# Fitting a nanobody to a helical face of a RelE/ParE toxin

A surface that mixes exposed hydrocarbon with charged side chains poses an awkward problem: a binder has to cover the greasy parts without burying a charge unpaired. Here that surface was a largely helical face of a RelE/ParE family toxin from a betaproteobacterial type II toxin-antitoxin system.

Target sequence: MISTRLHPAARREIRRAFEWYLQEAGPRIAAGFLDDFEQTLALLKNHPEIGEPGGSNTRRLIFQRYPYTVVYRLKDEALEVVAIAHHSRQPEYWAGRL

Starting nanobody: EVQLLESGGGLVQPGGSLRLSCAASGFIQEGAWMSWVRQAPGKGPEWVSGIAQLLDSTYYAASVKGRFTISRDNSKNTLYLQMNSLRAEDTAVYYCARFTEQSPGNGFDPRGQGTLVTVSS

The predicted pose of the binder on its target:
């Protein structure tokens, strides 16, 4: 399995989304969001090539149940999560993190 | 399969303190959403507190915020709940669980017997 790292901005994005779900929808829905992230990340750790290629040597894989996408790149034999992008965000808003 | 064992409950006076422990006997993913959930007599389960190591964050229900502190010790694979300023309303069986949306009982999926906390004068 490939090692993983989260860009600090991506970690903040997960935290903000989780907190929003926790406050607005309750702990069950918030738990589901985090579980979907973990399942998506686990799939990528086993199959880093399955994400759709994109700009700037990045790939993306959509969450299974929530309207978010993992934006990642392969660097130094590790998977770096660059963004956890809500589908309403501007395309490539995360480009400055590369 | 991960097995979870709760301990540390007991009888305590109002205003007192207890520390609950949840020992895990298997692997817990770093991104796992681990929680304490309680069930008072005659009531449904109530989420109390959660910790997500991946987020480096802890969370609390409004009813316990400021009084309870969740923590974990990864070297011992153990989750803790420090409960201070206890009130009669905190009387319940306390469970630790990996809290998921697919769990039965409103996303609550306890795997242990729980630990009873009784707050009574």
């Amino acid at each position: 399995m490939i090692s993983t790292r989260l860009h600090p901005a991506a970690r903040r994005e997960i935290r903000r989304a989780f907190e929003w779900y926790l406050q607005e929808a309750g702990p069950r829905i918030a738990a589901g969001f985090l579980d979907d992230f973990e399942q998506t990340l686990a799939l990528l750790k086993n199959h880093p090539e399955i994400g759709e290629p994109g700009g700037s040597n990045t790939r993306r894989l959509i969450f299974q149940r929530y309207p978010y996408t993992v934006v990642y790149r392969l660097k130094d034999e590790a998977l770096e999560v660059v963004a956890i992008a809500h589908h309403s965000r501007q395309p490539e808003y995360w480009a400055g993190r590369l | 399969e991960v097995q979870l064992l709760e301990s540390g409950g007991g009888l305590v006076q109002p205003g007192g303190s207890l520390r609950l422990s949840c020992a895990a006997s298997g692997f817990i993913q770093e991104g796992a959403w681990m929680s304490w959930v309680r069930q008072a007599p005659g009531k449904g389960p109530e989420w109390v507190s959660g910790i997500a190591q991946l987020l480096d964050s802890t969370y609390y229900a409004a009813s316990v915020k400021g009084r309870f502190t969740i923590s974990r010790d990864n070297s011992k694979n153990t989750l803790y709940l420090q409960m201070n300023s206890l009130r009669a309303e905190d009387t319940a069986v306390y469970y630790c669980a990996r809290f998921t949306e697919q769990s039965p009982g409103n996303g609550f999926d306890p795997r242990g017997q729980g630990t009873l906390v009784t707050v009574s004068s």

All structures and changes in binding described here were computed, and none was measured. Numbering runs sequentially along each chain and follows no antibody convention. Every replacement was made in the nanobody, and each variant was compared with the reference, the best design up to that point.

## Gly31Ala

Gly31Ala, in CDR1, was computed to be neutral. Glycine only grazed the target's Leu34 and Glu38, and an added methyl group made that contact no firmer. The starting design remained the reference.

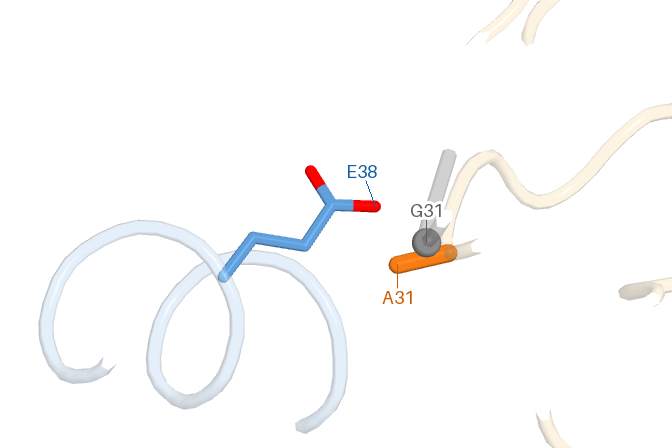
Gly31Ala beside target Glu38, with the old residue in gray, the new in orange and the target's in blue. Each close-up shows one of several predicted models, with close polar atoms joined by dashes; the description keeps to bonds found in a majority of the models.

## Leu54Asp, Tyr59Phe and Phe99Thr

Together, Leu54Asp and Tyr59Phe in CDR2 and Phe99Thr in CDR3 were computed to be unfavorable. Asp54 gained a backbone hydrogen bond to target Arg11, but gave up packing against Phe37 and brought its charge near Glu38. Phe59 kept tyrosine's packing but lost the hydrogen bond to target Glu19, while Thr99 held target Pro27 and let go of Ala31. Repulsion or any of these losses could have contributed.

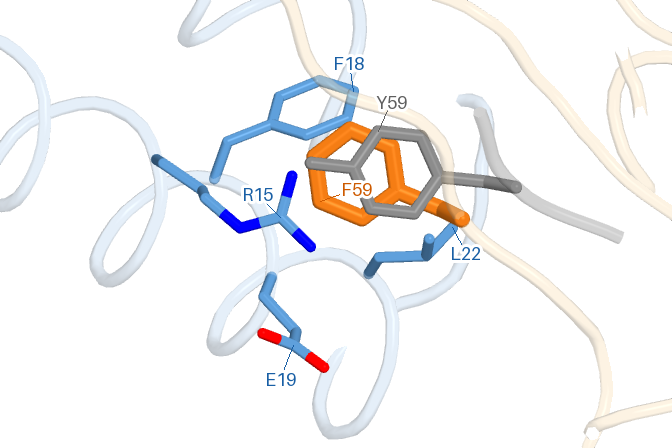
Tyr59Phe with target Arg15, Phe18, Glu19 and Leu22.

## Ser57Gly, Phe99Gly and Asn106Ile

The computed effect of combining Ser57Gly, Phe99Gly and Asn106Ile was negligible. The glycines removed a CDR2 hydrogen bond to target Arg15 and CDR3 packing against Pro27 and Ala31. Binder Ile106, also in CDR3, settled against target Arg28, which asparagine had only brushed, and this may have offset the losses.

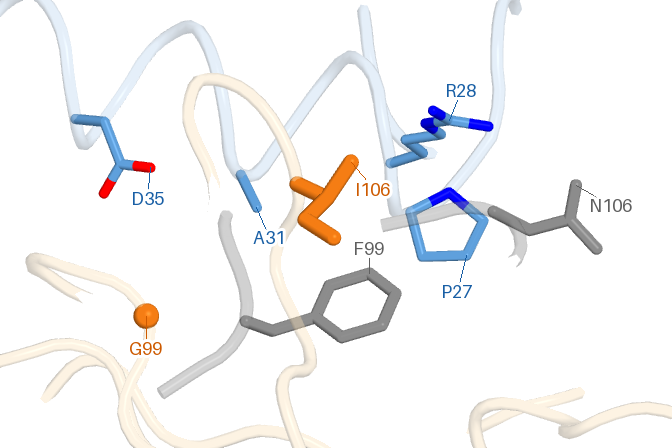
Phe99Gly and Asn106Ile with target Pro27, Arg28, Ala31 and Asp35.

## Thr100Gly

Thr100Gly, in CDR3, left predicted binding about unchanged. Threonine had merely skimmed target Arg28, Ala31 and Asp35, so little seemed to be lost when glycine made no lasting contact.

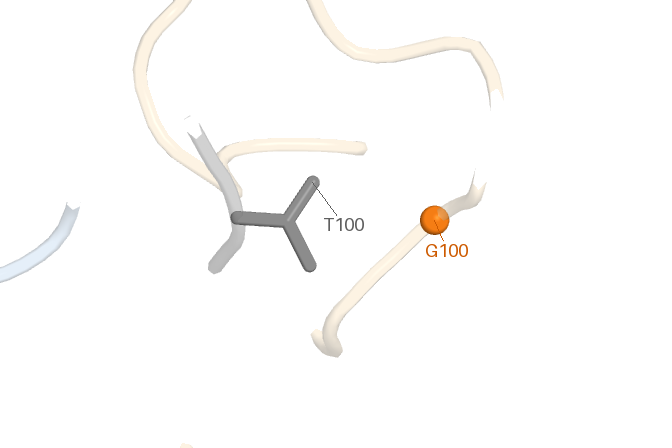
Thr100Gly, with the old binder superposed on the new pose and no target residue near enough to draw.

## Glu101Lys

Reversing a CDR3 charge with Glu101Lys was computed to be unfavorable. Glutamate had formed a salt bridge with target Arg65, lain against Gly32 and made a backbone hydrogen bond to Arg28. Repulsion between lysine and Arg65 is a plausible cause, but the variant could not be placed reliably, so its contacts remained unknown.

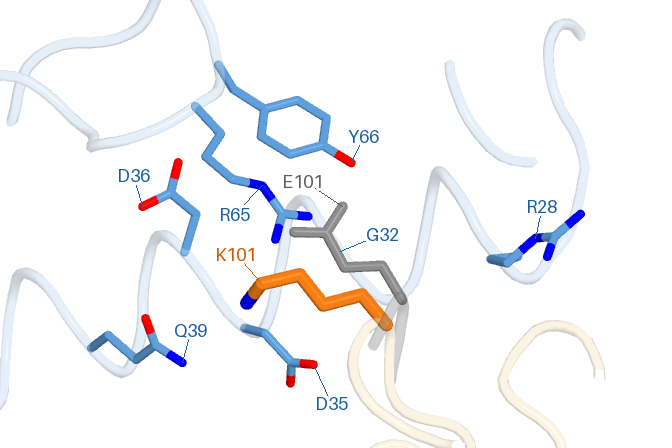
Glu101Lys amid target residues including Arg28, Gly32, Arg65 and Tyr66.

## Leu54Tyr

With Leu54Tyr, the computed result was neutral. Tyrosine preserved leucine's contact with target Phe37, adding packing against Glu38 and a backbone hydrogen bond to Arg11. The contacts did not explain why these additions brought no benefit.

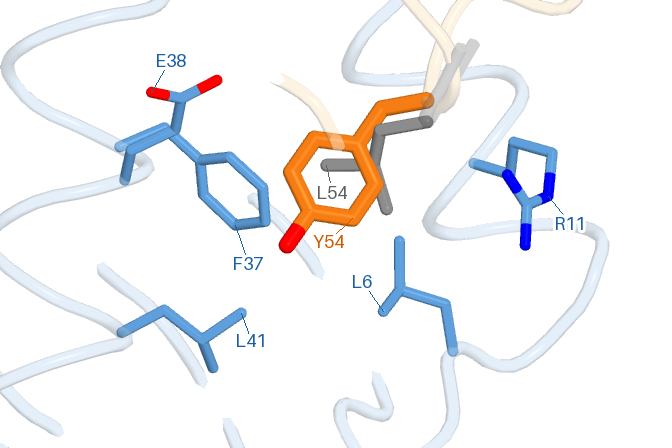
Leu54Tyr with target Leu6, Arg11, Phe37, Glu38 and Leu41.

## Gly31Asp, Leu55Val and Phe99Trp

The variant carrying Gly31Asp, Leu55Val and Phe99Trp was computed to be unfavorable. Asp31 lightly touched target Glu38, another acid. In CDR2, the shorter Val55 lost target Phe18 and met Arg11 instead. Trp99 hydrogen-bonded to the backbone of target Pro27, but both it and binder Trp33 lost target Ala31. Poorer hydrophobic coverage may have been the cost, though no single replacement could be blamed.

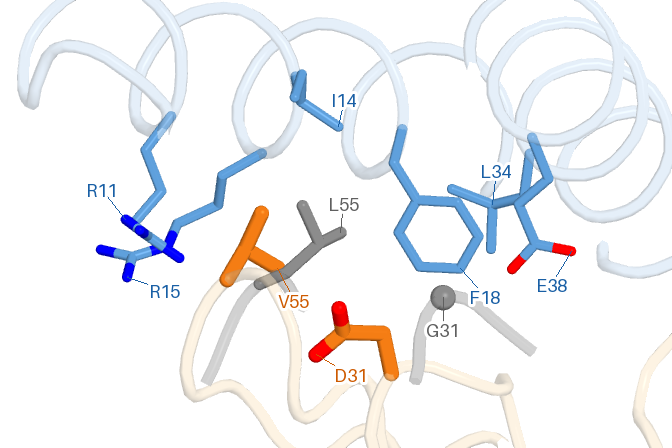
Leu55Val and Gly31Asp with target Arg11, Ile14, Arg15, Phe18, Leu34 and Glu38.

## Gly107Trp

Gly107Trp, in CDR3, was computed to make little difference. The indole rested against target Arg28, which glycine had scarcely reached. Covering a flexible, charged side chain may simply have been worth little.

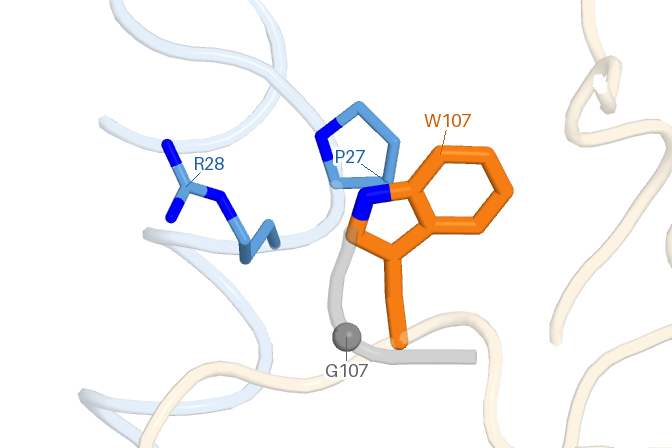
Gly107Trp near target Pro27 and Arg28.

## Phe99Met

The calculation rated Phe99Met as neutral, leaving the starting design as the reference. Methionine retained the contact with target Pro27 but not with Ala31, which suggested that an aromatic ring was dispensable here.

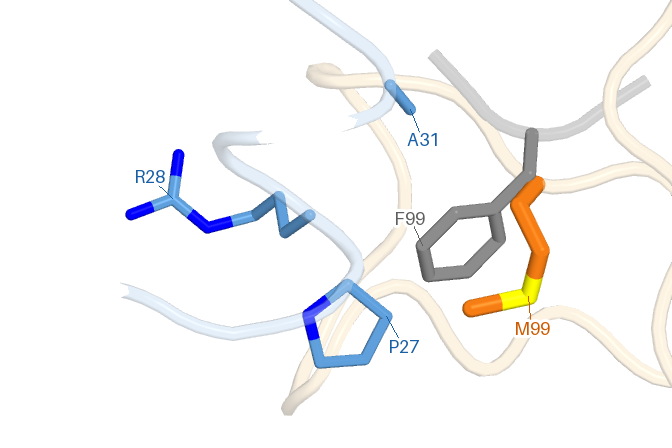
Phe99Met with target Pro27, Arg28 and Ala31.

## Phe99Ile

At the same position, Phe99Ile was computed to be favorable, and this variant became the reference. Like methionine, isoleucine kept target Pro27 and lost Ala31, so local contacts did not account for the difference. A shift in overall seating might have: binder Leu54 now met target Glu38, and binder Asp56 and Ser57 gained contacts with target Arg15, although binder Tyr59 lost its hydrogen bond to target Glu19.

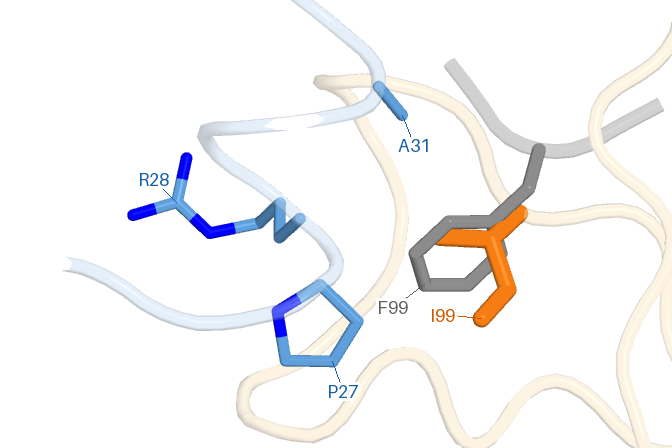
Phe99Ile with target Pro27, Arg28 and Ala31.

## Trp33Phe

Trp33Phe, in CDR1, gave a favorable computed change and was carried forward. Both rings lay against target Phe18 and Ala31, but phenylalanine exchanged Leu22 for Pro27. Binder Arg98 formed a salt bridge with target Asp35, binder Ile99 reached target Ala31, and the Tyr59 hydrogen bond returned, at the expense of some other CDR2 contacts. The smaller ring probably let the surrounding loops sit better.

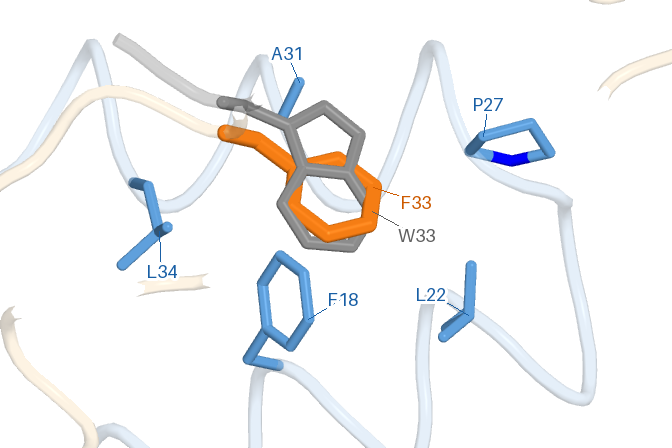
Trp33Phe with target Phe18, Leu22, Pro27, Ala31 and Leu34.

## Phe33Met

Phe33Met was computed to be unfavorable, so phenylalanine stayed. Methionine still touched target Phe18 and Pro27, but neither it nor binder Ile99 packed against target Ala31, and binder Arg98 lost its salt bridge. Despite some new CDR2 packing, a flexible chain apparently supported this arrangement less well than a compact ring.

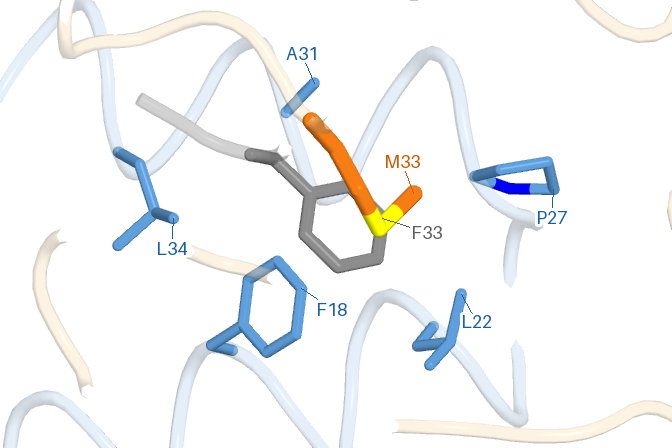
Phe33Met with target Phe18, Leu22, Pro27, Ala31 and Leu34.

## Leu55Phe

No appreciable change was computed for Leu55Phe. Phenylalanine covered target Ile14, Arg15 and Phe18 as leucine had, and extended to Leu34, but the backbone hydrogen bond to Arg15 disappeared. Gain and loss may have cancelled.

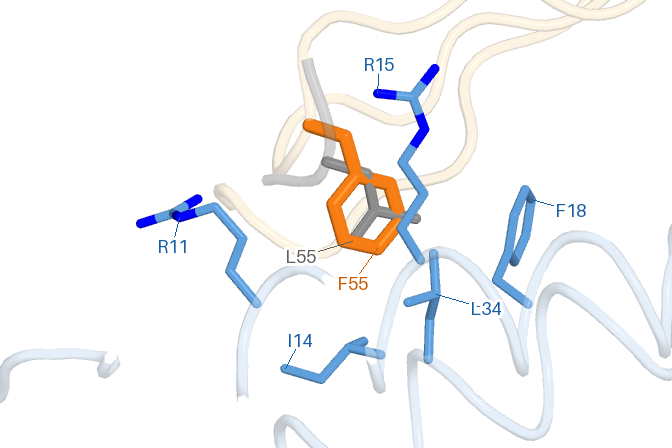
Leu55Phe with target Arg11, Ile14, Arg15, Phe18 and Leu34.

## Gly31Ser, Ser57Tyr and Glu101Tyr

Gly31Ser, Ser57Tyr and Glu101Tyr were jointly computed to be neutral. Ser31 hydrogen-bonded to target Glu38, Tyr57 leaned on target Arg15, and Tyr101 packed against target Arg65 in place of the salt bridge. The new contacts seemed to balance lost polar ones, which included those of binder Tyr59 and Arg98.

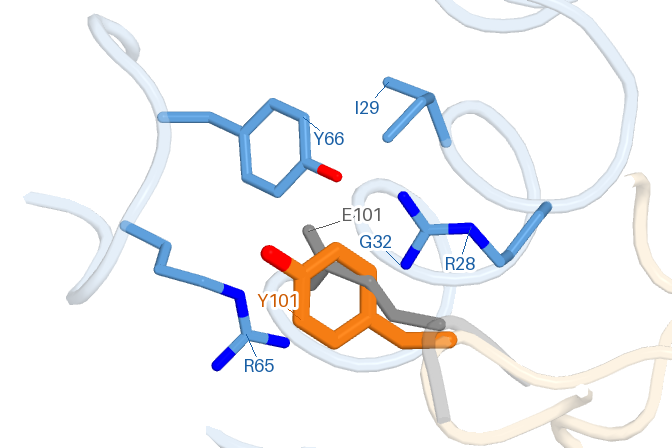
Glu101Tyr with target Arg28, Ile29, Gly32, Arg65 and Tyr66.

## Ala52Val

In CDR2, Ala52Val was computed to be favorable and joined the reference. Alanine had hardly reached target Leu34, whereas valine fitted against both Phe18 and Leu34; binder Phe33 also picked up target Leu22. The extra methyl groups probably filled a gap over the hydrophobic part of the helices.

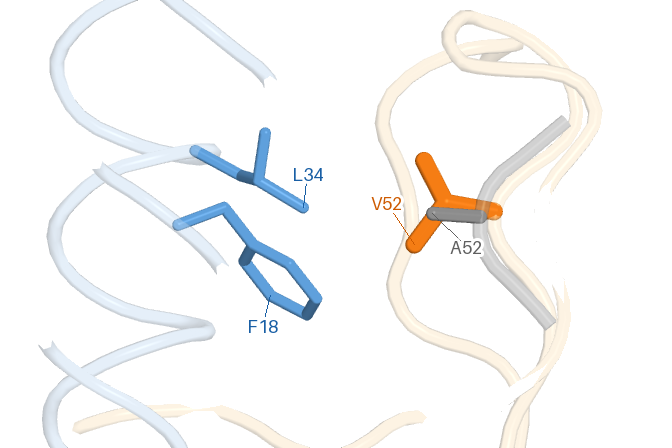
Ala52Val with target Phe18 and Leu34.

## Gln29Ser, Gly31Ile and Ile99Leu

The combination of Gln29Ser, Gly31Ile and Ile99Leu was computed to be favorable, and all three were kept. In CDR1, Ser29 hydrogen-bonded to target Glu38, which glutamine had only grazed. Ile31 traded glycine's backbone hydrogen bond to that glutamate for packing across target Leu34, Phe37 and Glu38. Leu99 retained target Pro27 and Ala31 but released Arg28.

Elsewhere, binder Arg98 gained a salt bridge with target Glu38, while binder Leu54 left target Phe37. Broader coverage by CDR1 is a reasonable explanation, but no variant separated the three contributions.

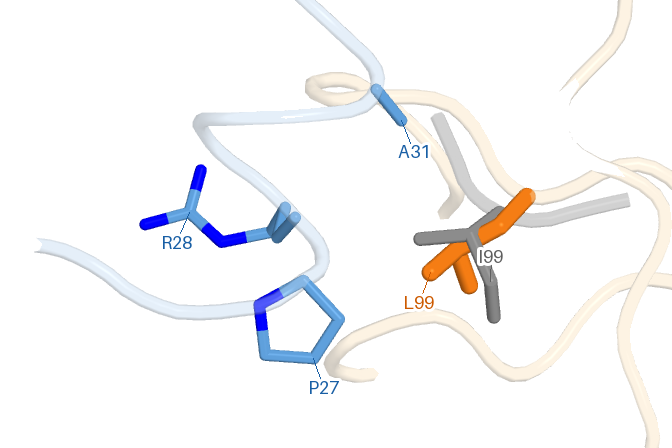
Ile99Leu with target Pro27, Arg28 and Ala31.

## Thr100Ser

Thr100Ser came out neutral in the calculation. Serine made a hydrogen bond to target Asp35 where threonine had only glancing contacts, but such a bond may gain little over the ones both groups can make with water.

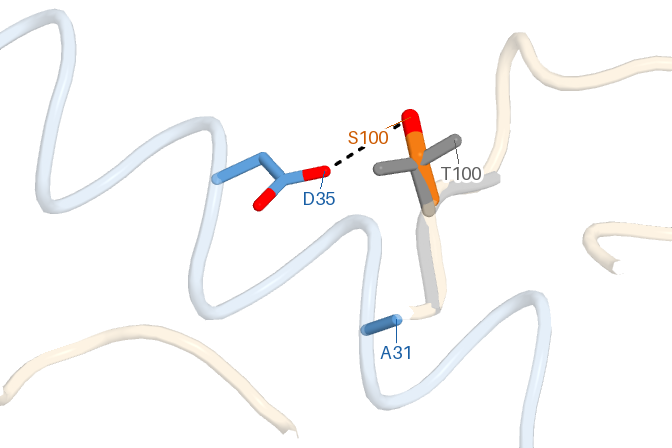
Thr100Ser near target Ala31 and Asp35.

## Gln102Trp

Predicted binding was indifferent to Gln102Trp. Neither residue at this CDR3 position made persistent contact with the target, so the large ring had nothing evident to cover.

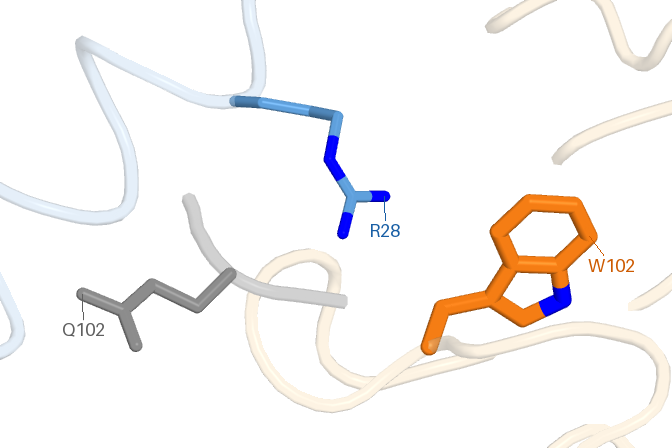
Gln102Trp near target Arg28, with the old binder superposed on the new pose.

## Glu30Asp, Ser57Lys and Glu101Tyr

Glu30Asp, Ser57Lys and Glu101Tyr together were computed to be neutral and were not retained. Binder position 30 stayed out of contact, while Lys57 reached target Arg15. Tyr101 gave up the salt bridge with target Arg65 and the hydrogen bond to Tyr66, but packed against target Ile29 and Arg65 and made a backbone hydrogen bond to Asp35, apparently an even exchange overall.

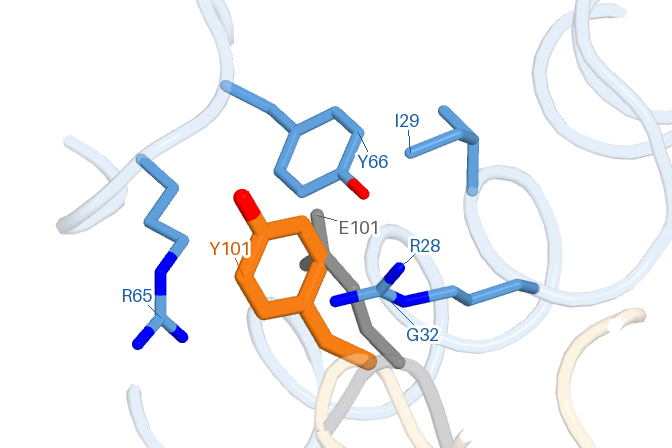
Glu101Tyr beside target Arg28, Ile29, Gly32, Arg65 and Tyr66.

## The final design and what this target wants

The best design carried Gln29Ser, Gly31Ile, Trp33Phe, Ala52Val and Phe99Leu, and its computed binding was far more favorable than that of the start.

Final nanobody: EVQLLESGGGLVQPGGSLRLSCAASGFISEIAFMSWVRQAPGKGPEWVSGIVQLLDSTYYAASVKGRFTISRDNSKNTLYLQMNSLRAEDTAVYYCARLTEQSPGNGFDPRGQGTLVTVSS

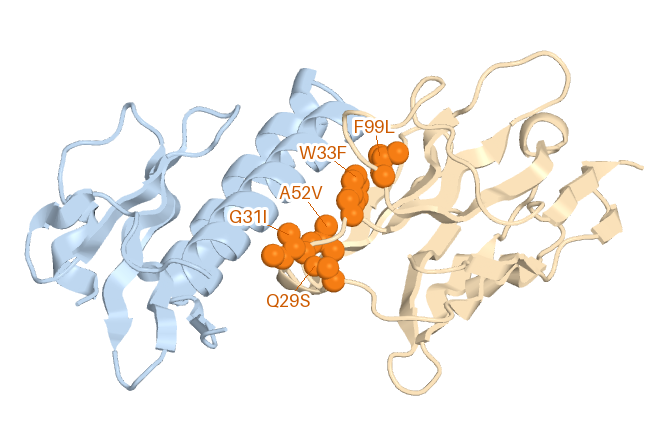
The final complex, with the target in pale blue, the binder in pale orange and the side chains that differ from the start as orange spheres.

The predictions favored closely fitted nonpolar side chains over target Phe18, Leu22, Pro27, Ala31 and Leu34. On the binder, that meant phenylalanine rather than tryptophan or methionine at 33, valine rather than alanine at 52, and a branched aliphatic residue at 99. Leucine at 99, isoleucine at 31 and serine at 29 were supported only as a set. Binder position 55 accepted leucine or phenylalanine against target Ile14 and Phe18, and framework Trp47 covered target Pro27.

Around this core, the favored model paired the target's charges: binder Tyr59 with target Glu19, binder Arg98 with target Asp35 and Glu38, and binder Glu101 with target Arg65. Tyrosine was tolerated at 101 alongside other replacements.

The predictions argued against lysine at binder position 101 and, less certainly because they came in combinations, against aspartate at 31 or 54 near target Glu38. Extra bulk at binder positions 102 and 107 brought no predicted benefit. What they favored most was the right size of side chain in the hydrophobic center, with compatible polar partners at its edge.